Engineer: The target is a terminase small subunit, and the site is a largely helical surface of mixed nonpolar and charged side chains. The binder is a 64-residue minibinder.

Target sequence: MSYKNIKVADLRKEIKSIEGARAKLVDRIQQAALACVYHAHKHGDVTLAIELCVSVGKGMKHESLRLWMEKFGPMVAKKESILSYSKGKVLEGVDLDSMMAAAEAMQWHEFETEKKAEAFSLDSLVASLLRKLDNAVKEGYEVNEEDAKIIAALRERKPSDAKAATKAGA

Starting binder: SMQRLVADVLFPNAIPIRRFEAGASPEEFERETERVIQAEIRAGASPDDIRTERRLLRLILRFL

This is the structural model for those sequences.
Amino acid sequence: MSYKNIKVADLRKEIKSIEGARAKLVDRIQQAALACVYHAHKHGDVTLAIELCVSVGKGMKHESLRLWMEKFGPMVAKKESILSYSKGKVLEGVDLDSMMAAAEAMQWHEFETEKKAEAFSLDSLVASLLRKLDNAVKEGYEVNEEDAKIIAALRERKPSDAKAATKAGA
Amino acid sequence: SMQRLVADVLFPNAIPIRRFEAGASPEEFERETERVIQAEIRAGASPDDIRTERRLLRLILRFL
Repeated sequence: MSYKNIKVADLRKEIKSIEGARAKLVDRIQQAALACVYHAHKHGDVTLAIELCVSVGKGMKHESLRLWMEKFGPMVAKKESILSYSKGKVLEGVDLDSMMAAAEAMQWHEFETEKKAEAFSLDSLVASLLRKLDNAVKEGYEVNEEDAKIIAALRERKPSDAKAATKAGA
Repeated sequence: SMQRLVADVLFPNAIPIRRFEAGASPEEFERETERVIQAEIRAGASPDDIRTERRLLRLILRFL
């Protein structure tokens, strides 16, 4: 069926089918991730965790998966190797069964990426706010003088200045 | 300048904003940001800085 000729009812069925397939894939990734983390704990081998991260790819929130594995596995997130085994984290684990239960309770795709998103999230948030304000003004929203000063200050904010300050502080 | 400096001070670690993007409710975000504002008042922050912070909070809550 050509995308130009699909009926609305058939398109709705396809959208629902896609939602179901995505939910099943998310669950399959969770189970594979738990197995990879368990394997890394039992055998000191992170290669399967790396393979899963690569297979999920950037389009599936793979950064959330990678950081989830860092939290619950004996590994640290690395730029060049995706993940690296960390013996020190193994010694920090008190009880494997407790660690795996905590990992099971935390869905990989819901894991928050707070460690690396602070400056990026702020830059993205400011850009989104300014974009939505611009759209609202086009639709007739009137900006008072006090808010206009804040908006001007946000426009003058440069991400490179925020990144430089963050790097200097690290 | 002053608004830029206040924005960088308001969110030095961006903790309330990061929790808001992580799924914290708008009410929780407002409550946490107000706690930070009260701490700044106790530390002697100027009334103009506090007013700017509160206006920014309202803009975020309205449009995001």

Analyst: Every structure and outcome here is a computed prediction, with no experimental confirmation.

Engineer: In the binder's first helix, Glu21 grazes target Ser121 and Leu125. What does E21A do?

Analyst: This candidate scores far above the start and becomes the reference, the design that later swaps build on. Ala21 brushes target Phe120, and binder Leu64 trades packing against target Lys132 for a backbone hydrogen bond to it. A small, uncharged side chain probably suits this nonpolar patch better.

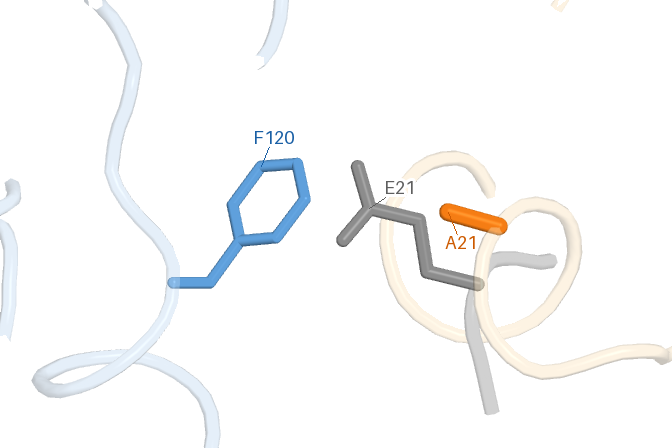
E21A near target Phe120, with the old binder overlaid on the new pose, the old side chain gray, the new orange and target residues blue. Each close-up shows one of several predicted models, with close polar atoms joined by dashes; a bond that most other predictions lack is treated as absent in the text.

Engineer: Binder Ala14 has no consistent partner. How about A14E?

Analyst: It scores below the reference. Glu14 just reaches target Leu122 and binder Leu59 gains packing against target Ile150, but the Lys132 hydrogen bond disappears. In this pose, the added charge may lack a partner.

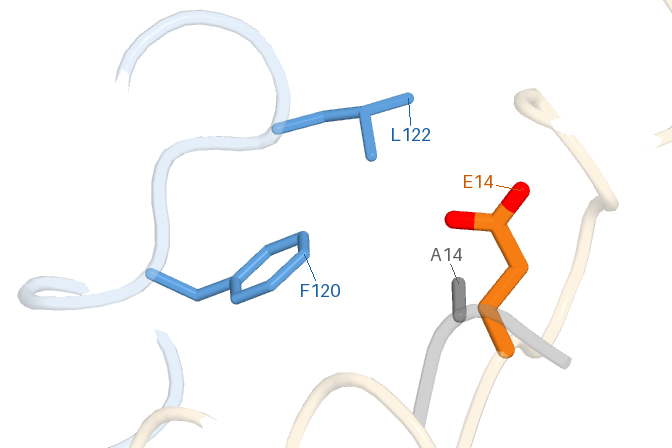
A14E with target Phe120 and Leu122, the old binder overlaid on the new pose.

Engineer: And I60M, where the third helix lightly touches target Leu129?

Analyst: That scores below the reference. Met60 skims target Leu125 and Leu129, and the Lys132 bond is lost. The stiffer isoleucine may position the binder's end better.

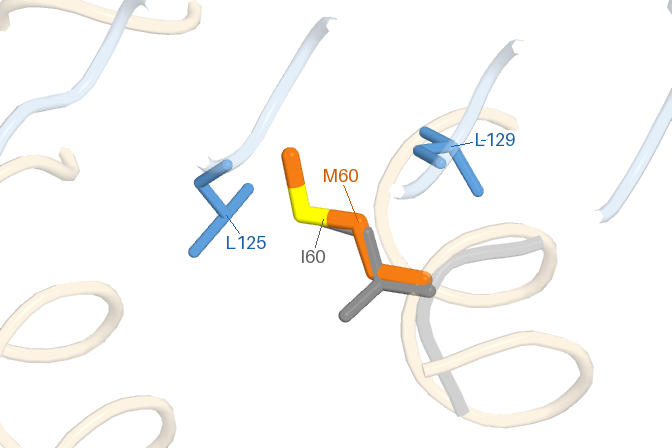
I60M beside target Leu125 and Leu129.

Engineer: Binder Arg55 lies against target Glu146 and Ile150, forming salt bridges with Glu146 and Asp147. What happens with R55I?

Analyst: The candidate scores far below the reference and cannot be placed reliably on the target. Isoleucine has no charge to pair with those acids, so an anchor is probably gone.

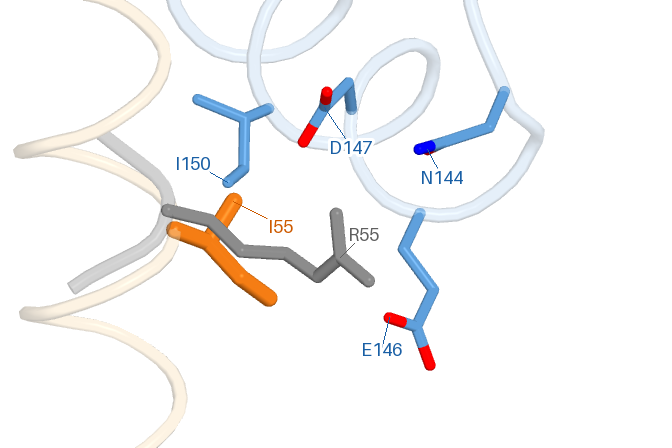
R55I overlaid on the earlier pose, with target Asn144, Glu146, Asp147 and Ile150.

Engineer: Binder Pro12 makes no lasting target contact. How does P12N fare?

Analyst: It scores above the reference and replaces it. Asn12 has no stable partner either, but the pose shifts. Direct contacts don't explain the gain; removing proline may let the first helix settle differently.

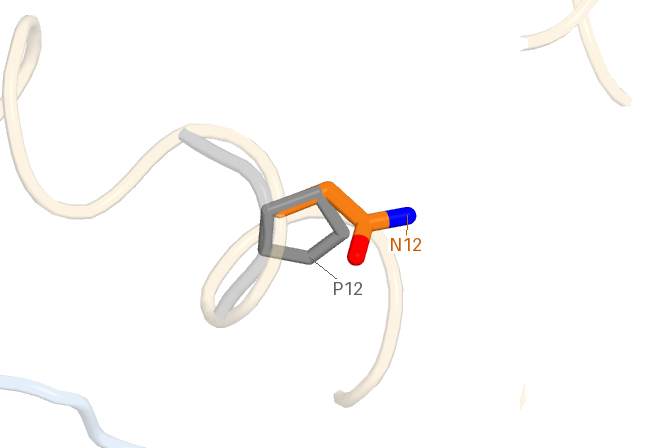
P12N, with the old binder overlaid on the new pose.

Engineer: What about F11W, where binder Phe11 grazes target Ala165?

Analyst: It scores level with the reference, so Phe11 stays. Trp11 rests against target Thr166, with no evident benefit from the larger ring.

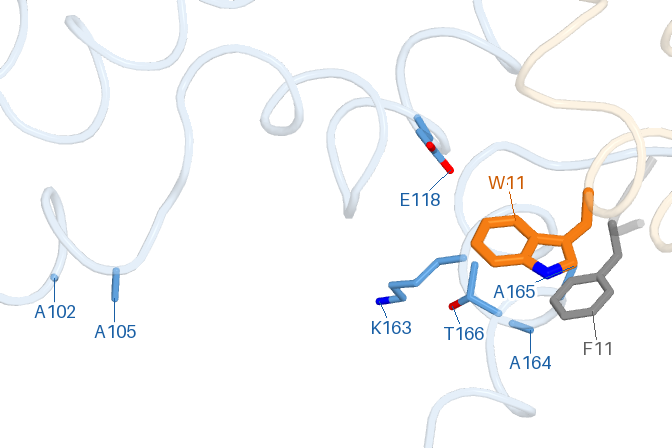
F11W amid target residues including Ala165 and Thr166.

Engineer: Binder Thr52, in the third helix, sits against target Ile150. What comes of T52I?

Analyst: A tie, and the reference stands. Ile52 meets target Glu146 as well as Ile150, while binder Arg18 loses packing against target Phe120, and binder Arg55 against Ile150. The changes may cancel.

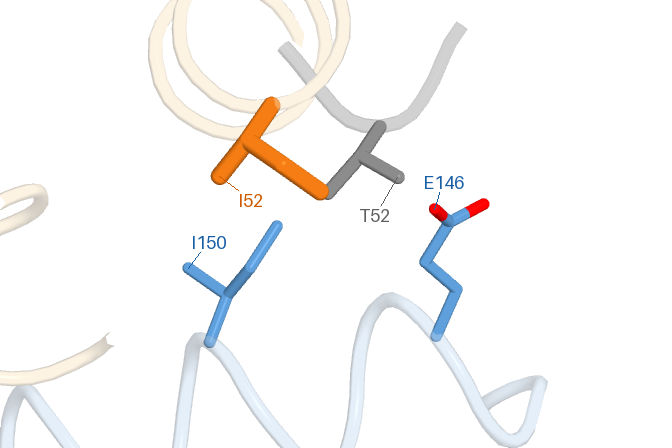
T52I beside target Glu146 and Ile150.

Engineer: Neither Asp8 nor Ala14 in the binder's first helix has a regular partner. What if D8R and A14E come together?

Analyst: The pair scores above the reference, and both are carried forward. Arg8 brushes target Ser98, while Glu14 forms a salt bridge with target Lys71 and lies against Leu122. A14E alone hurts before P12N, so the shifted pose may be what offers it a partner, though D8R could also account for the gain.

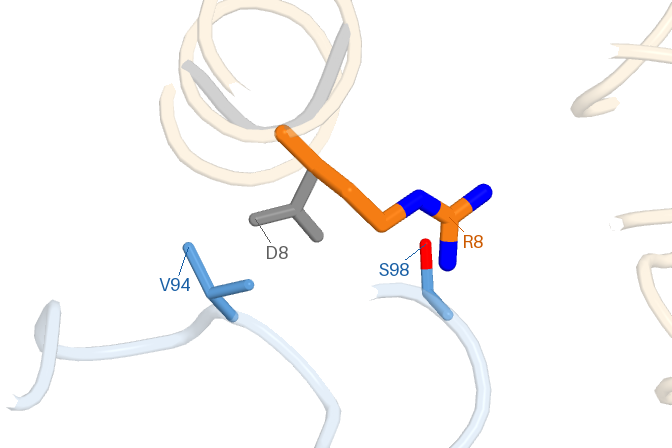
D8R near target Val94 and Ser98, the old binder overlaid on the new pose.

Engineer: Binder Arg8 has that light contact, and Phe63 nestles against target Leu133, Ala136 and Tyr141. How do R8W and F63S do?

Analyst: Together they score far below the reference. Trp8 still only brushes Ser98, and Ser63 makes a backbone hydrogen bond to target Lys132. Binder Arg35 gains a salt bridge to target Glu110, but binder Glu14 leaves Leu122, and Leu64 loses its hold on target Leu129 and Lys132. Losing the aromatic packing is the likelier cause, although neither swap is isolated.

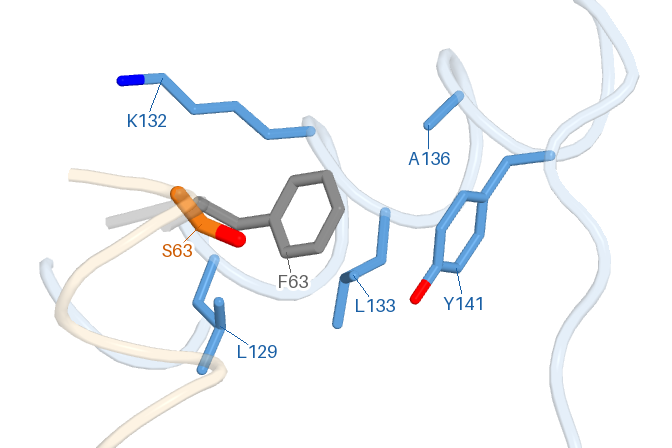
F63S with target Leu129, Lys132, Leu133, Ala136 and Tyr141.

Engineer: Binder Phe11 now meets target Met99 and has a backbone hydrogen bond to Lys71, while binder Ala22 skims target Phe120. What about F11W with A22I?

Analyst: They score about even with the reference and aren't kept. Trp11 retains the bond and lies against target Lys71, Leu91 and Val94, and Ile22 presses on Phe120. Binder Glu14 loses its Leu122 packing, possibly offsetting those additions.

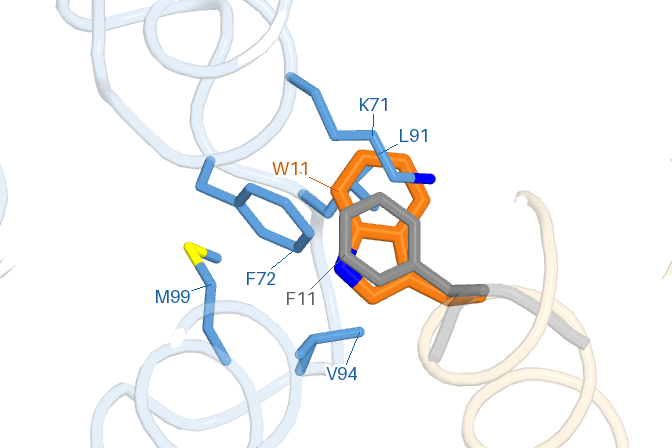
F11W among target Lys71, Phe72, Leu91, Val94 and Met99.

Engineer: And R51N, at a third-helix position with no persistent target contact?

Analyst: The score is essentially unchanged, so Arg51 remains. Asn51 grazes target Glu146, binder Arg35 pairs with target Glu110, and binder Arg55 loses a hydrogen bond to target Asn144. Position 51 seems peripheral.

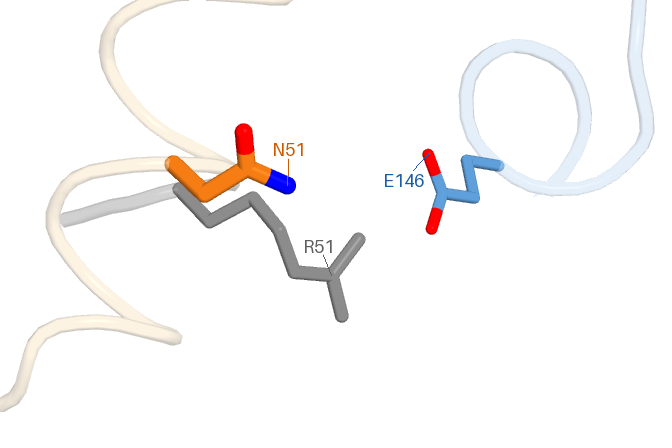
R51N near target Glu146.

Engineer: Binder Glu14 engages target Lys71 and Leu122, and Phe63 has its patch around target Leu133. What follows from E14A with F63Q?

Analyst: This candidate scores far below the reference. Ala14 hardly reaches Lys71, and Gln63 lies against target Leu129 and Leu133. Binder Ile17 takes over from Ala21 against target Leu125, and Leu64 loses its Lys132 bond. The missing salt bridge, the missing ring or both could be responsible.

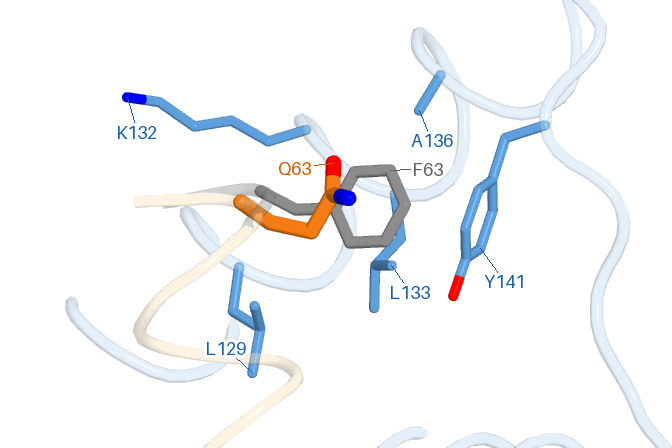
F63Q with target Leu129, Lys132, Leu133, Ala136 and Tyr141.

Engineer: Binder Arg19 has no fixed partner, while Arg42, in the second helix, forms a salt bridge with target Glu104. How about R19K and R42Y?

Analyst: They score on a par with the reference, which stays. Neither new residue holds a target contact, suggesting that this bridge is dispensable.

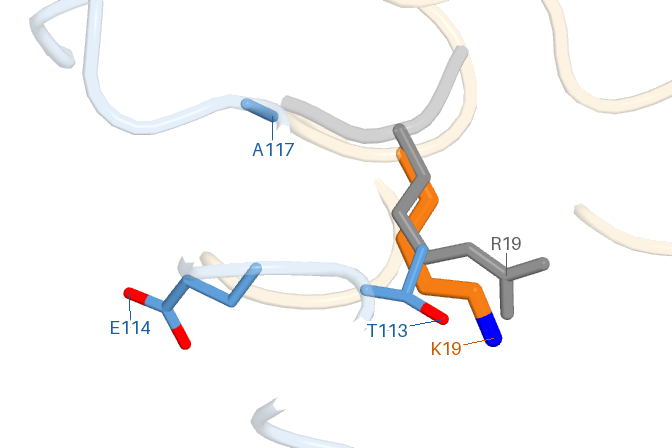
R19K near target Thr113, Glu114 and Ala117.

Engineer: Binder Phe11 touches target Lys71 and Met99, and binder Arg35 hydrogen-bonds to the backbone of target Ala105. What do F11W and R35K give?

Analyst: About the same score, so neither is adopted. Trp11 preserves both contacts, while Lys35 merely brushes Ala105. Either ring seems to serve, and the Arg35 bond appears to matter little.

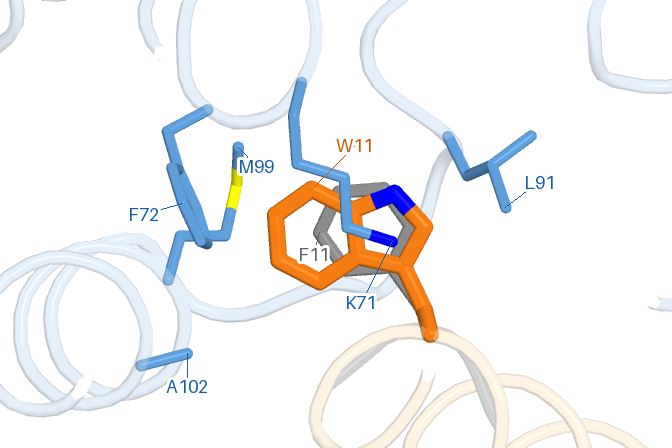
F11W with target Lys71, Phe72, Leu91, Met99 and Ala102.

Engineer: Binder Ala39, in the second helix, rests on target Ala101. What does A39G change?

Analyst: It scores level, leaving the reference in place. Gly39 gives up that contact, and binder Arg18 gains a hydrogen bond to the backbone of target Ala117. The methyl group's contribution may be small or compensated.

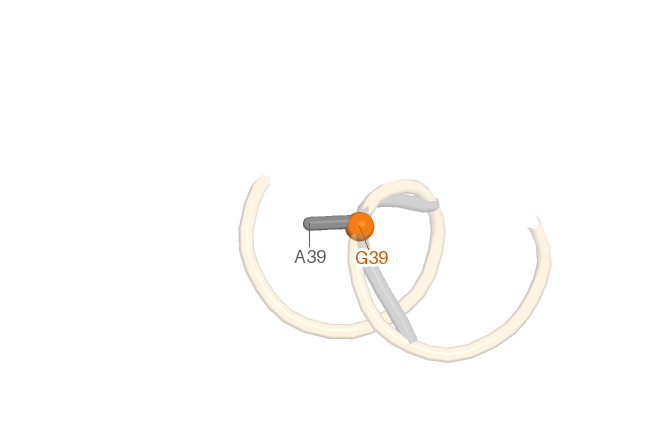
A39G, with the old binder overlaid on the new pose.

Engineer: Binder Glu40 skims target Ala101, and Arg42 pairs with target Glu104. What about E40Q with R42Y?

Analyst: The candidate ties with the reference and isn't retained. Neither new side chain stays in contact with the target, again suggesting a tolerant stretch of helix.

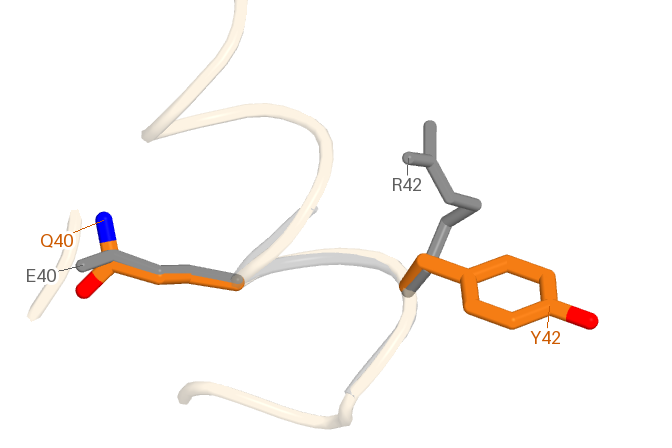
E40Q and R42Y, with the old binder overlaid on the new pose.

Engineer: Which design is best overall?

Analyst: The one carrying E21A, P12N, D8R and A14E. It scores far above the start, and its interface is predicted with confidence.

Final binder: SMQRLVARVLFNNEIPIRRFAAGASPEEFERETERVIQAEIRAGASPDDIRTERRLLRLILRFL

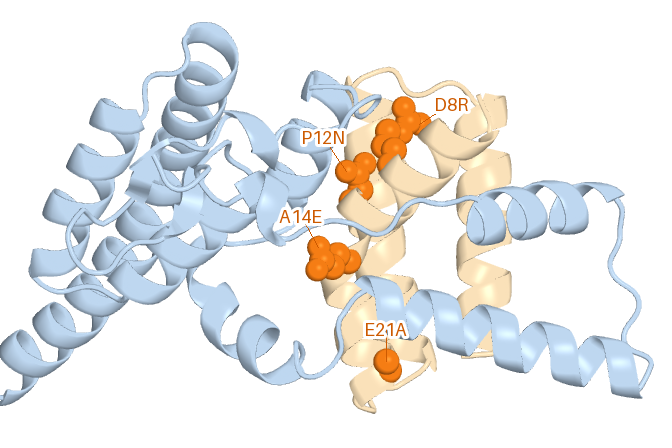
The final complex, with the target pale blue, the binder pale orange and side chains that differ from the start as orange spheres.

Engineer: So what does this target want from a binder?

Analyst: On the third helix, the predictions favor arginine at 55, facing target Glu146 and Asp147, and isoleucine over methionine at 60. They also appear to favor phenylalanine at 63, against target Leu133, Ala136 and Tyr141, though that evidence comes from paired swaps. Binder Leu64's backbone bond to target Lys132 looks worth preserving, since several lower-scoring candidates lose it.

On the first helix, they favor a small, uncharged alanine at 21, beside target Leu125, and asparagine at 12, which in the final pose hydrogen-bonds to target Ser98. Glutamate at 14 is favored together with Arg8, in a pose where it reaches target Lys71.

Extra bulk at binder positions 11, 22 and 52 brings no predicted gain, and the second-helix swaps make little difference. The choices to avoid are proline at 12, glutamate at 21, an unpaired acid at 14, a nonpolar replacement at 55 and, probably, a polar side chain at 63.